# Swapping side chains in a minibinder for Clostridium ribose 5-phosphate isomerase

Target, ribose 5-phosphate isomerase from Clostridium: MINIEKYRVVVDVLCKYYKITNFDLLYLLKNKECKYLFLLLLKEYGCLEKDKLIDELMFSSNKSINYNLKKAEERLLINKQFRDNYVILDKTIKND

Starting binder: MKKSRKIFLEAFEEELKERLGDEYDEETAELVIKALKSIAKDETGKSFDEASEGEFRSVIQEARYLAKRFKVSEDLAKLLEKFAEIA

This is the structural model for those sequences.
């Protein structure tokens, strides 16, 4: 129940930040940067459930999710704008 | 007069390979160097090769901070710490 509540907040904040109407998460996840931010935020707030991502959000496997998460973490080091976006999203979620 | 940062990084890469042996991952090392170059440009406005020695050390410390702040992979964080020890 707590994980589901935080999951909804992550989705709501991410969709609003990228101006995705009607909370179309599958559309949002087509964008690689948005997918990376999604995974990072789920990890940060303890609601990254890989079986749910595979079953409900069309992720292919645990290995694929782990690979994307590693790439997202590497992007945090390389790209200042990506870091800035992550920090803003994280602060928004924490203030909810 | 300070030596070229390019020659300095090449020596560090060679020393890292020697010290780490089987633990050295070339892809991770390339990522660390790329991150340091990106941070240098963001923080100093200079290319990494043109930064002073003090600026270079500051860039390394910022990279270490970012790696901890964002909980990056252990492989990347470990290699960055070894890079900082040699610098």
């Amino acid at each position: 129940m707590i994980n589901i509540e935080k999951y909804r907040v992550v989705v709501d904040v991410l969709c609003k930040y990228y101006k995705i109407t009607n909370f179309d998460l599958l559309y949002l996840l087509k964008n690689k940067e948005c997918k990376y931010l999604f995974l990072l935020l789920l990890k940060e707030y303890g609601c990254l459930e890989k079986d749910k991502l595979i079953d409900e959000l069309m992720f292919s496997s645990n290995k694929s999710i782990n690979y994307n998460l590693k790439k997202a973490e590497e992007r945090l080091l390389i790209n200042k704008q990506f870091r800035d976006n992550y920090v803003i999203l994280d602060k928004t979620i924490k203030n909810d | 007069m300070k030596k070229s940062r390019k020659i300095f990084l090449e020596a560090f890469e060679e020393e890292l390979k020697e010290r780490l042996g089987d633990e050295y991952d070339e892809e991770t090392a390339e990522l660390v160097i790329k991150a340091l170059k990106s941070i240098a440009k963001d923080e100093t406005g200079k290319s990494f090769d043109e930064a002073s020695e003090g600026e270079f050390r500051s860039v390394i410390q910022e990279a270490r901070y970012l790696a901890k702040r964002f909980k990056v992979s252990e492989d990347l964080a470990k290699l960055l710490e070894k890079f900082a020890e040699i610098a």

All structures here are computer models, and every binding outcome is a prediction drawn from them, not a measurement.

## Mutant 1: L31V

The predicted binding outlook for L31V was strongly positive. The starting binder had no dependable placement on the target, but the mutant docked with V31, in its second helix, against target E74 and I78. Valine is shorter than leucine and still hydrophobic, so it may have let the helix settle closer. This mutant became the reference, the best design so far and the base for the next swaps.

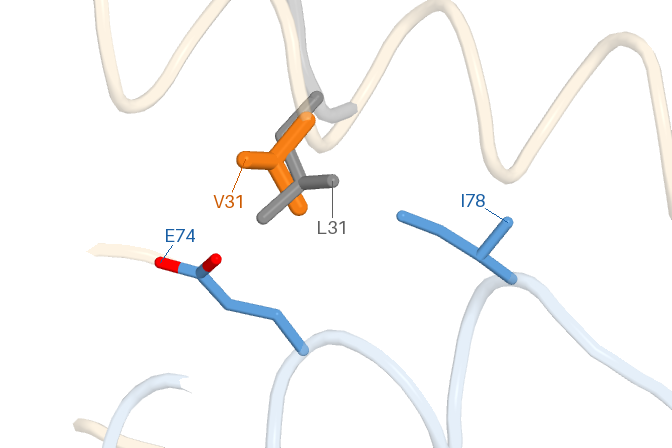
L31V near target E74 and I78, with the old side chain in gray, the new one in orange and target residues in blue. These views use one predicted model apiece and draw its polar contacts as dashes; the text counts only contacts that most of the models share.

## Mutant 2: A35E

Introduced into the binder, A35E gave a severely compromised predicted affinity. A35, one turn along from V31, had rested on target L77 and I78, and with glutamate there the model found no reliable docking. A larger, charged side chain probably suited that greasy patch poorly. The reference stayed as it was.

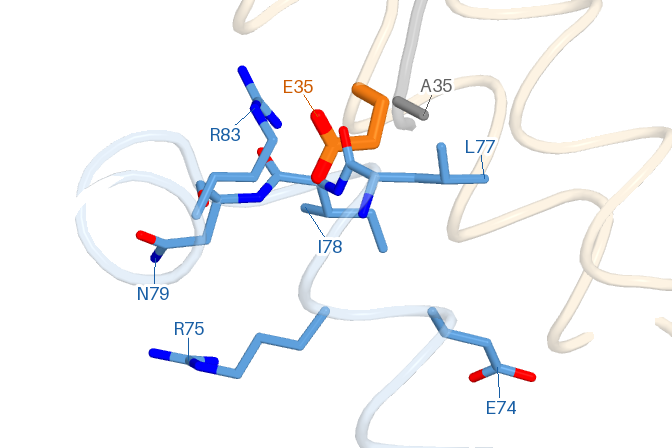
A35E laid onto the reference's pose, near target E74, R75, L77, I78, N79 and R83.

## Mutant 3: A67K

Introducing A67K sharply decreased the predicted affinity. A67, in the binder's third helix, had only grazed target L77, yet the lysine version had no convincing pose. A light contact need not mean spare room, and a long, charged chain may have been hard to accommodate there. Alanine stayed.

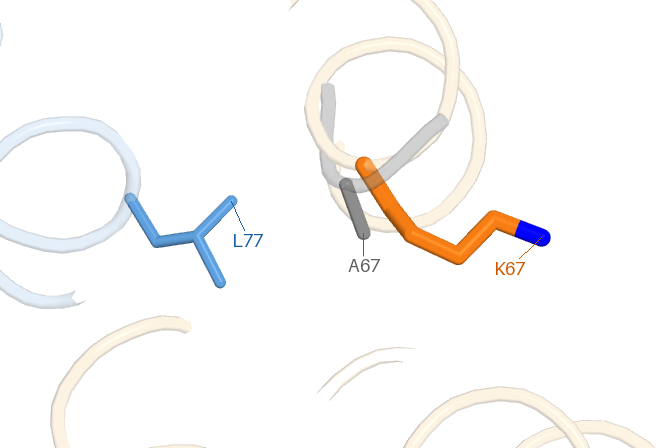
A67K beside target L77.

## Mutant 4: L66I

Predicted binding strength for L66I was higher than for the reference. In the third helix, L66 had packed against target R83. Isoleucine held that contact and also reached target L77, while binder S38 gained packing on target I78. The two side chains are the same size but branch at different points, so shape was the likely advantage. The reference now carried V31 and I66.

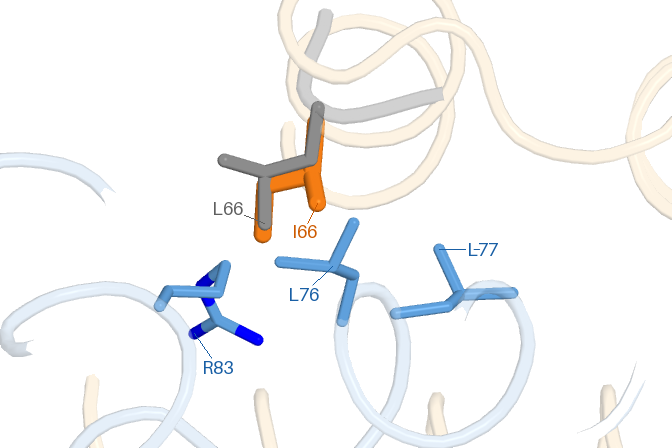
L66I near target L76, L77 and R83.

## Mutant 5: I66W

For I66W, the computed outlook was strongly negative. Tryptophan still lay against target R83 but lost isoleucine's contact with target L77, which binder V72 now touched. The broad, rigid ring presumably could not fit where the compact branch had. I66 was retained.

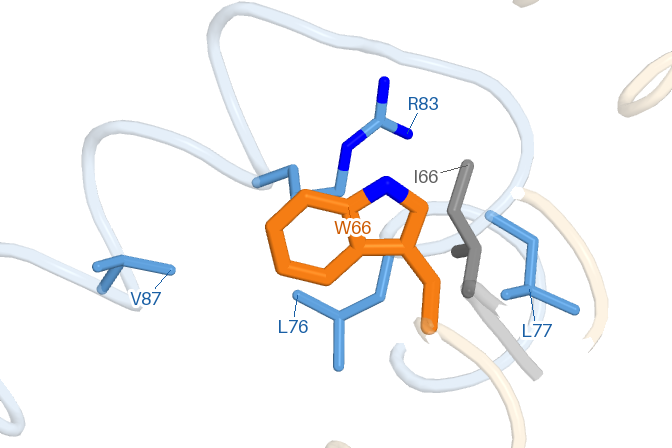
I66W near target L76, L77, R83 and V87.

## Mutant 6: A35G and D42N

Introduced together, A35G and D42N lowered the predicted affinity. Glycine only brushed target L77 and I78, where alanine had packed, and binder S38 lost its packing on target I78. Further along the second helix, N42 leaned on target K80 just as D42 had. The missing methyl group and glycine's tendency to loosen helices offered a plausible explanation, but the pairing left the cause open. Neither swap was kept.

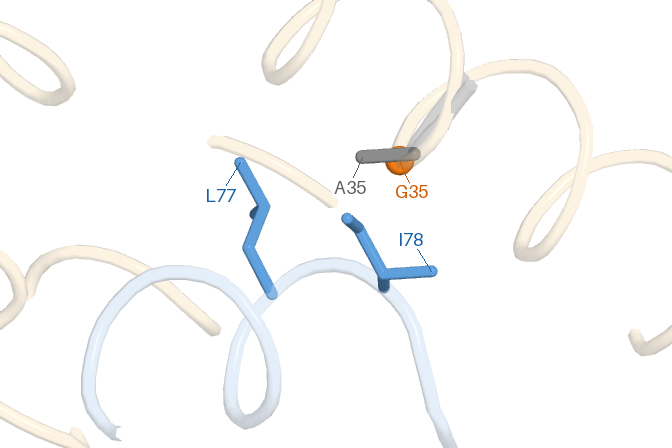
A35G beside target L77 and I78.

## Mutant 7: K34R

Introducing K34R left the predicted affinity about the same. Both side chains packed on target I78 from the second helix, probably through the carbon stretch they share. Binder V72 lost its contact with target E73 at no evident cost. The reference kept lysine.

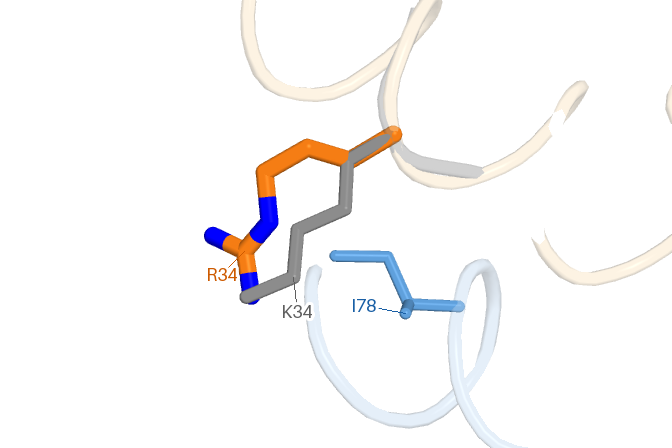
K34R beside target I78.

## Mutant 8: S73A and L76R

With S73A and L76R, modeled binding was far weaker than for the reference. The backbone of binder S73, in the loop before the fourth helix, had hydrogen-bonded to target E73. Binder L76, within that helix, had packed on target E74 and L77. The double mutant had no trustworthy pose. Putting a charge against target L77 looked costly, though this mutant alone could not separate the swaps. Both were dropped.

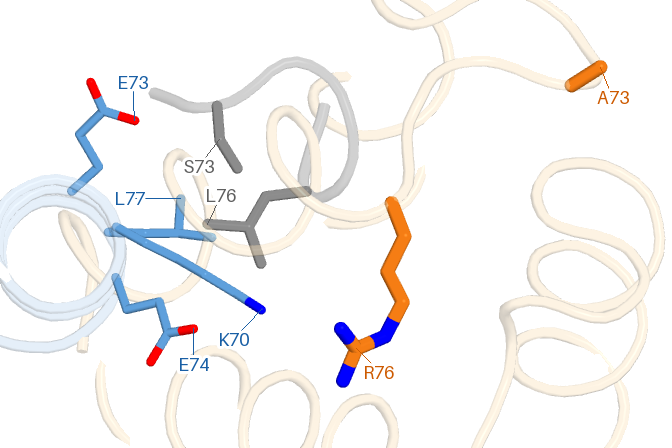
S73A and L76R laid onto the reference's pose, near target K70, E73, E74 and L77.

## Mutant 9: A35M and F70L

The predicted outlook for A35M with F70L was strongly negative. Binder A35 had sat on target L77 and I78, while F70, in the third helix, had spread across target L76, R83, Y86 and V87. With both replaced, no clear binding arrangement emerged. Methionine may have crowded one site, leucine may have underfilled the other, or both. The reference was unchanged.

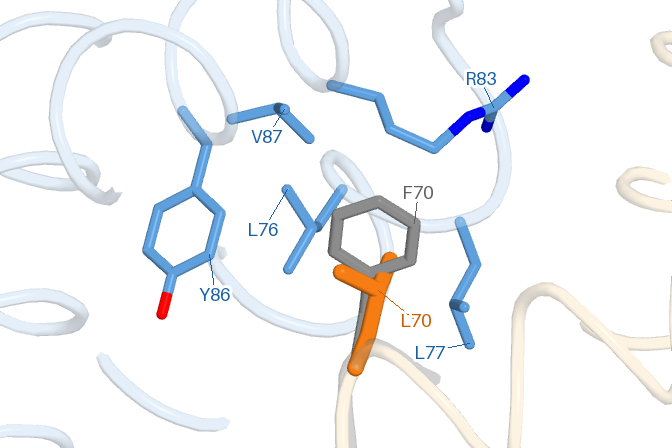
F70L near target L76, L77, R83, Y86 and V87.

## Mutant 10: S73A

Introduced alone, S73A roughly conserved the predicted affinity. The hydrogen bond to target E73 survived, as expected for one made by the backbone. Alanine also touched target K70, and binder D75 formed a salt bridge with that lysine, without a net benefit. Serine stayed, and the result pointed to L76R as the likely problem in the earlier pair.

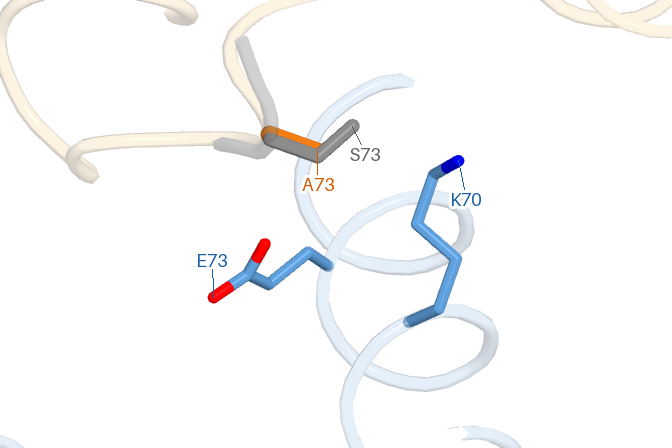
S73A near target K70 and E73.

## Mutant 11: E53K

Introducing E53K made little difference to the predicted affinity. Neither residue at this third-helix position made lasting contact with the target, which probably explains why even a charge reversal was tolerated. It was not carried forward.

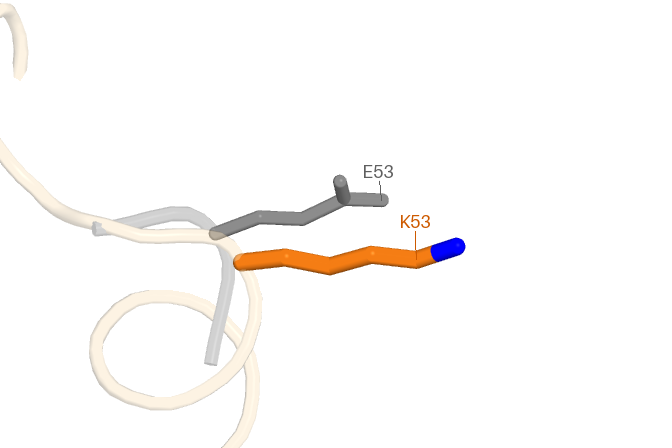
E53K, with no target residue close enough to be drawn.

## Mutant 12: A35V and A67S

Computed binding strength for A35V with A67S fell far below the reference's. Binder A35 had packed on target L77 and I78, and A67 had just reached target L77. The mutant could not be placed with confidence. Valine added bulk and serine added polarity beside the same target leucine, and either could have been responsible. Both alanines stayed.

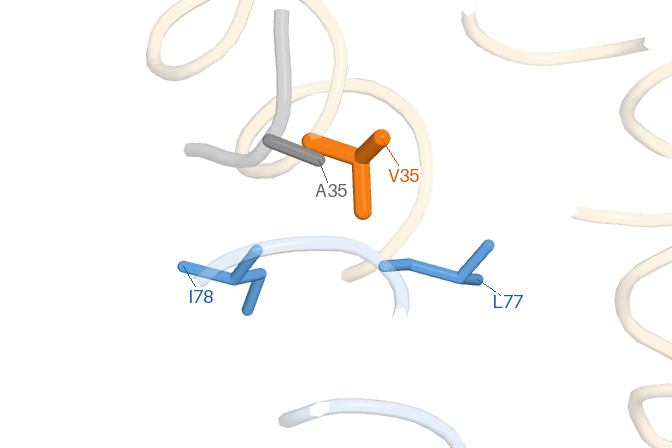
A35V beside target L77 and I78.

## Mutant 13: D42L

The predicted outlook for D42L was neutral. Leucine packed on target K80 as aspartate had, although binder S38 lost its packing on target I78. A negative charge seemed unnecessary here, which hinted that glycine had been the greater burden in the A35G and D42N pair. The reference kept D42.

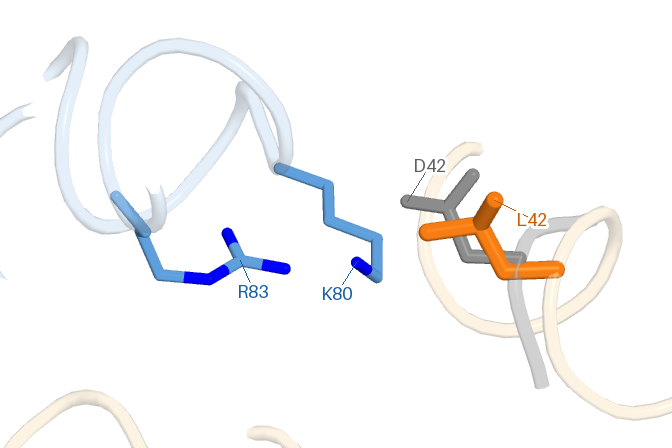
D42L near target K80 and R83.

## Mutant 14: V31Y

Introduced into the binder, V31Y greatly weakened the predicted affinity. Tyrosine kept valine's contacts with target E74 and I78 and added a hydrogen bond to target K71, which also formed a salt bridge with binder E27. Those gains did not explain the drop. Since leucine had also fared much worse than valine, this position may simply have favored a small side chain. V31 stayed.

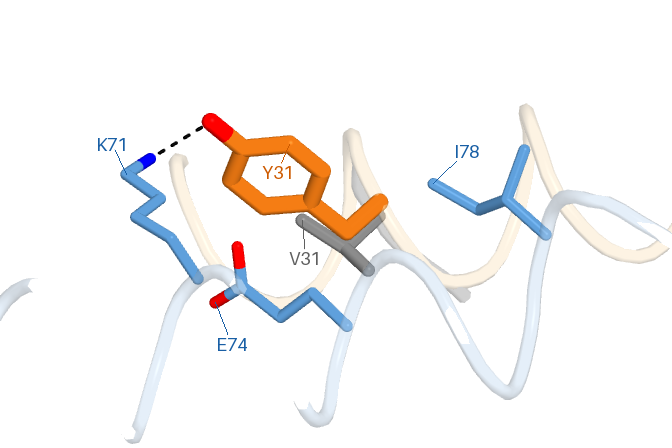
V31Y near target K71, E74 and I78.

## Mutant 15: S38M

Introducing S38M left the predicted affinity essentially unchanged. In the second helix, serine had both packed on target I78 and hydrogen-bonded to its backbone. Methionine kept only the packing, while binder L80 gained contact with target L77. Hydrophobic contact may have offset the lost bond. Serine was retained.

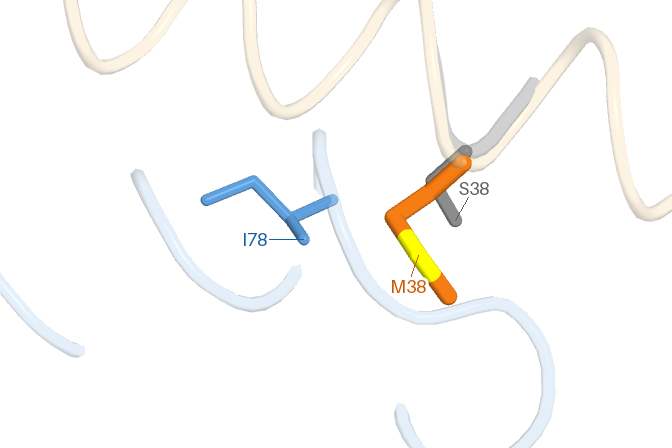
S38M beside target I78.

## Mutant 16: A35M

Predicted binding for A35M alone was much weaker than for the reference. Methionine touched target L77 but lost alanine's contact with target I78. Binder V72 picked up target L77, but binder S73 lost its backbone bond to target E73, and binder L76 came away from target E74. Such scattered changes suggested that the longer side chain had shifted the whole binder. A35 stayed. Because A35M was so damaging by itself, its earlier pairing said little about F70L.

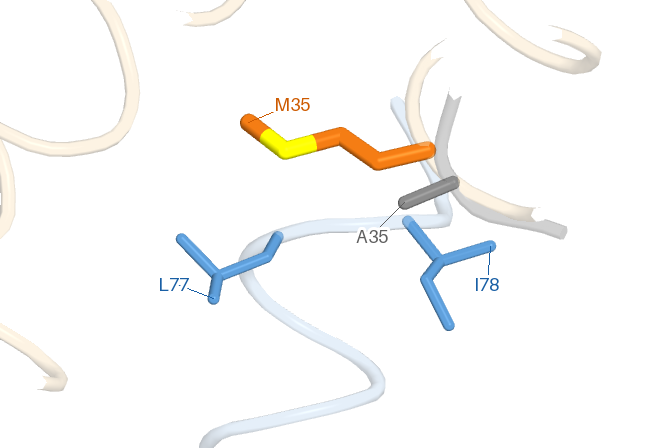
A35M beside target L77 and I78.

## Mutant 17: F12L and V72L

For F12L with V72L, the computed outlook was positive. Position 12, in the binder's first helix, had no stable target contact before or after. In the loop, V72 had touched only target E73, whereas L72 also reached target L76 and L77. Binder L80 gained packing on target L77, and binder L76 lost its contact with target E74. Leucine's longer reach at position 72 was a plausible cause, but an effect of F12L on the fold could not be excluded. Both swaps entered the reference.

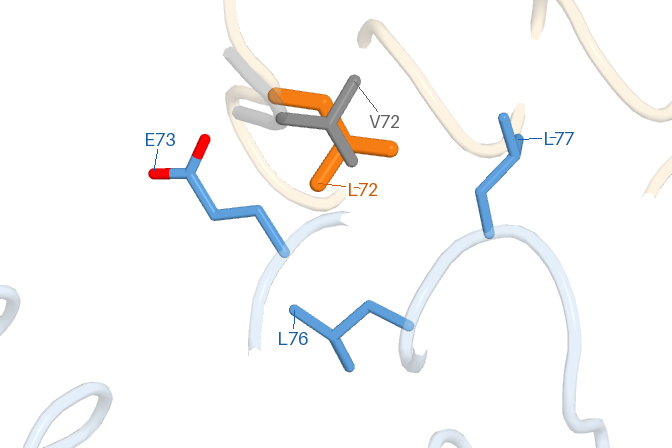
V72L near target E73, L76 and L77.

## Mutant 18: K34R

Introduced into this updated reference, K34R again left the predicted affinity about level. Arginine packed on target I78 as lysine did, so the two appeared interchangeable. K34 stayed.

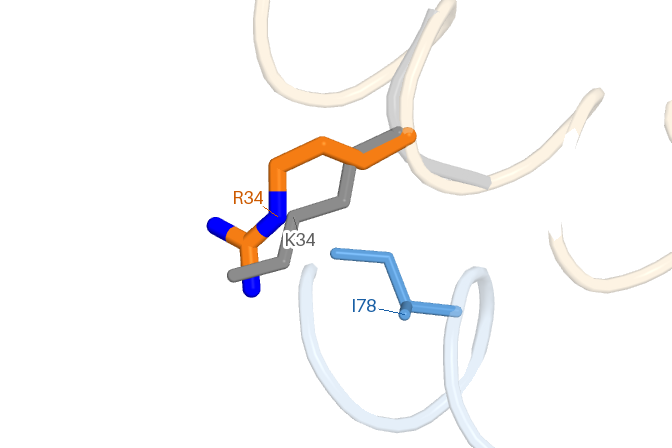
K34R beside target I78.

## What this target wants from a binder

The best design combined L31V, L66I, F12L and V72L. It had a confidently modeled interface and was predicted to bind far better than the starting binder.

Final binder: MKKSRKIFLEALEEELKERLGDEYDEETAEVVIKALKSIAKDETGKSFDEASEGEFRSVIQEARYIAKRFKLSEDLAKLLEKFAEIA

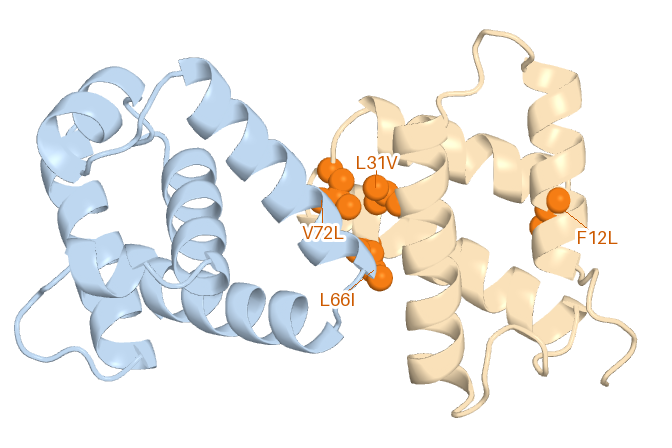
The final complex, with the target in pale blue, the binder in pale orange and side chains that differ from the start as orange spheres.

The predictions favored closely fitted hydrophobic side chains around target L77 and I78. Binder A35, I66, L72, L76 and L80 converged on target L77, while K34, A35 and S38 covered target I78. Beside them, binder V31 rested on target E74, and binder F70 spanned target L76, R83, Y86 and V87, though its ring was never tested alone.

Polar contacts completed the modeled interface. Binder E27 paired with target K70, despite lying near the like charge of target E74, and binder K71 paired with target E44. Binder S38 hydrogen-bonded to the backbone of target I78, and the backbone of binder S73 to target E73.

For the binder, the models favored alanine at 35 and 67, compact branched residues at 31 and 66, and, less certainly, leucine at 72 and 76. Positions 34, 38, 42, 53 and 73 tolerated the single swaps tried. The predictions argued against extra bulk at 31, 35 and 66, and against charges beside target L77. Added hydrogen bonds or salt bridges did not make up for what looked like a poorer fit.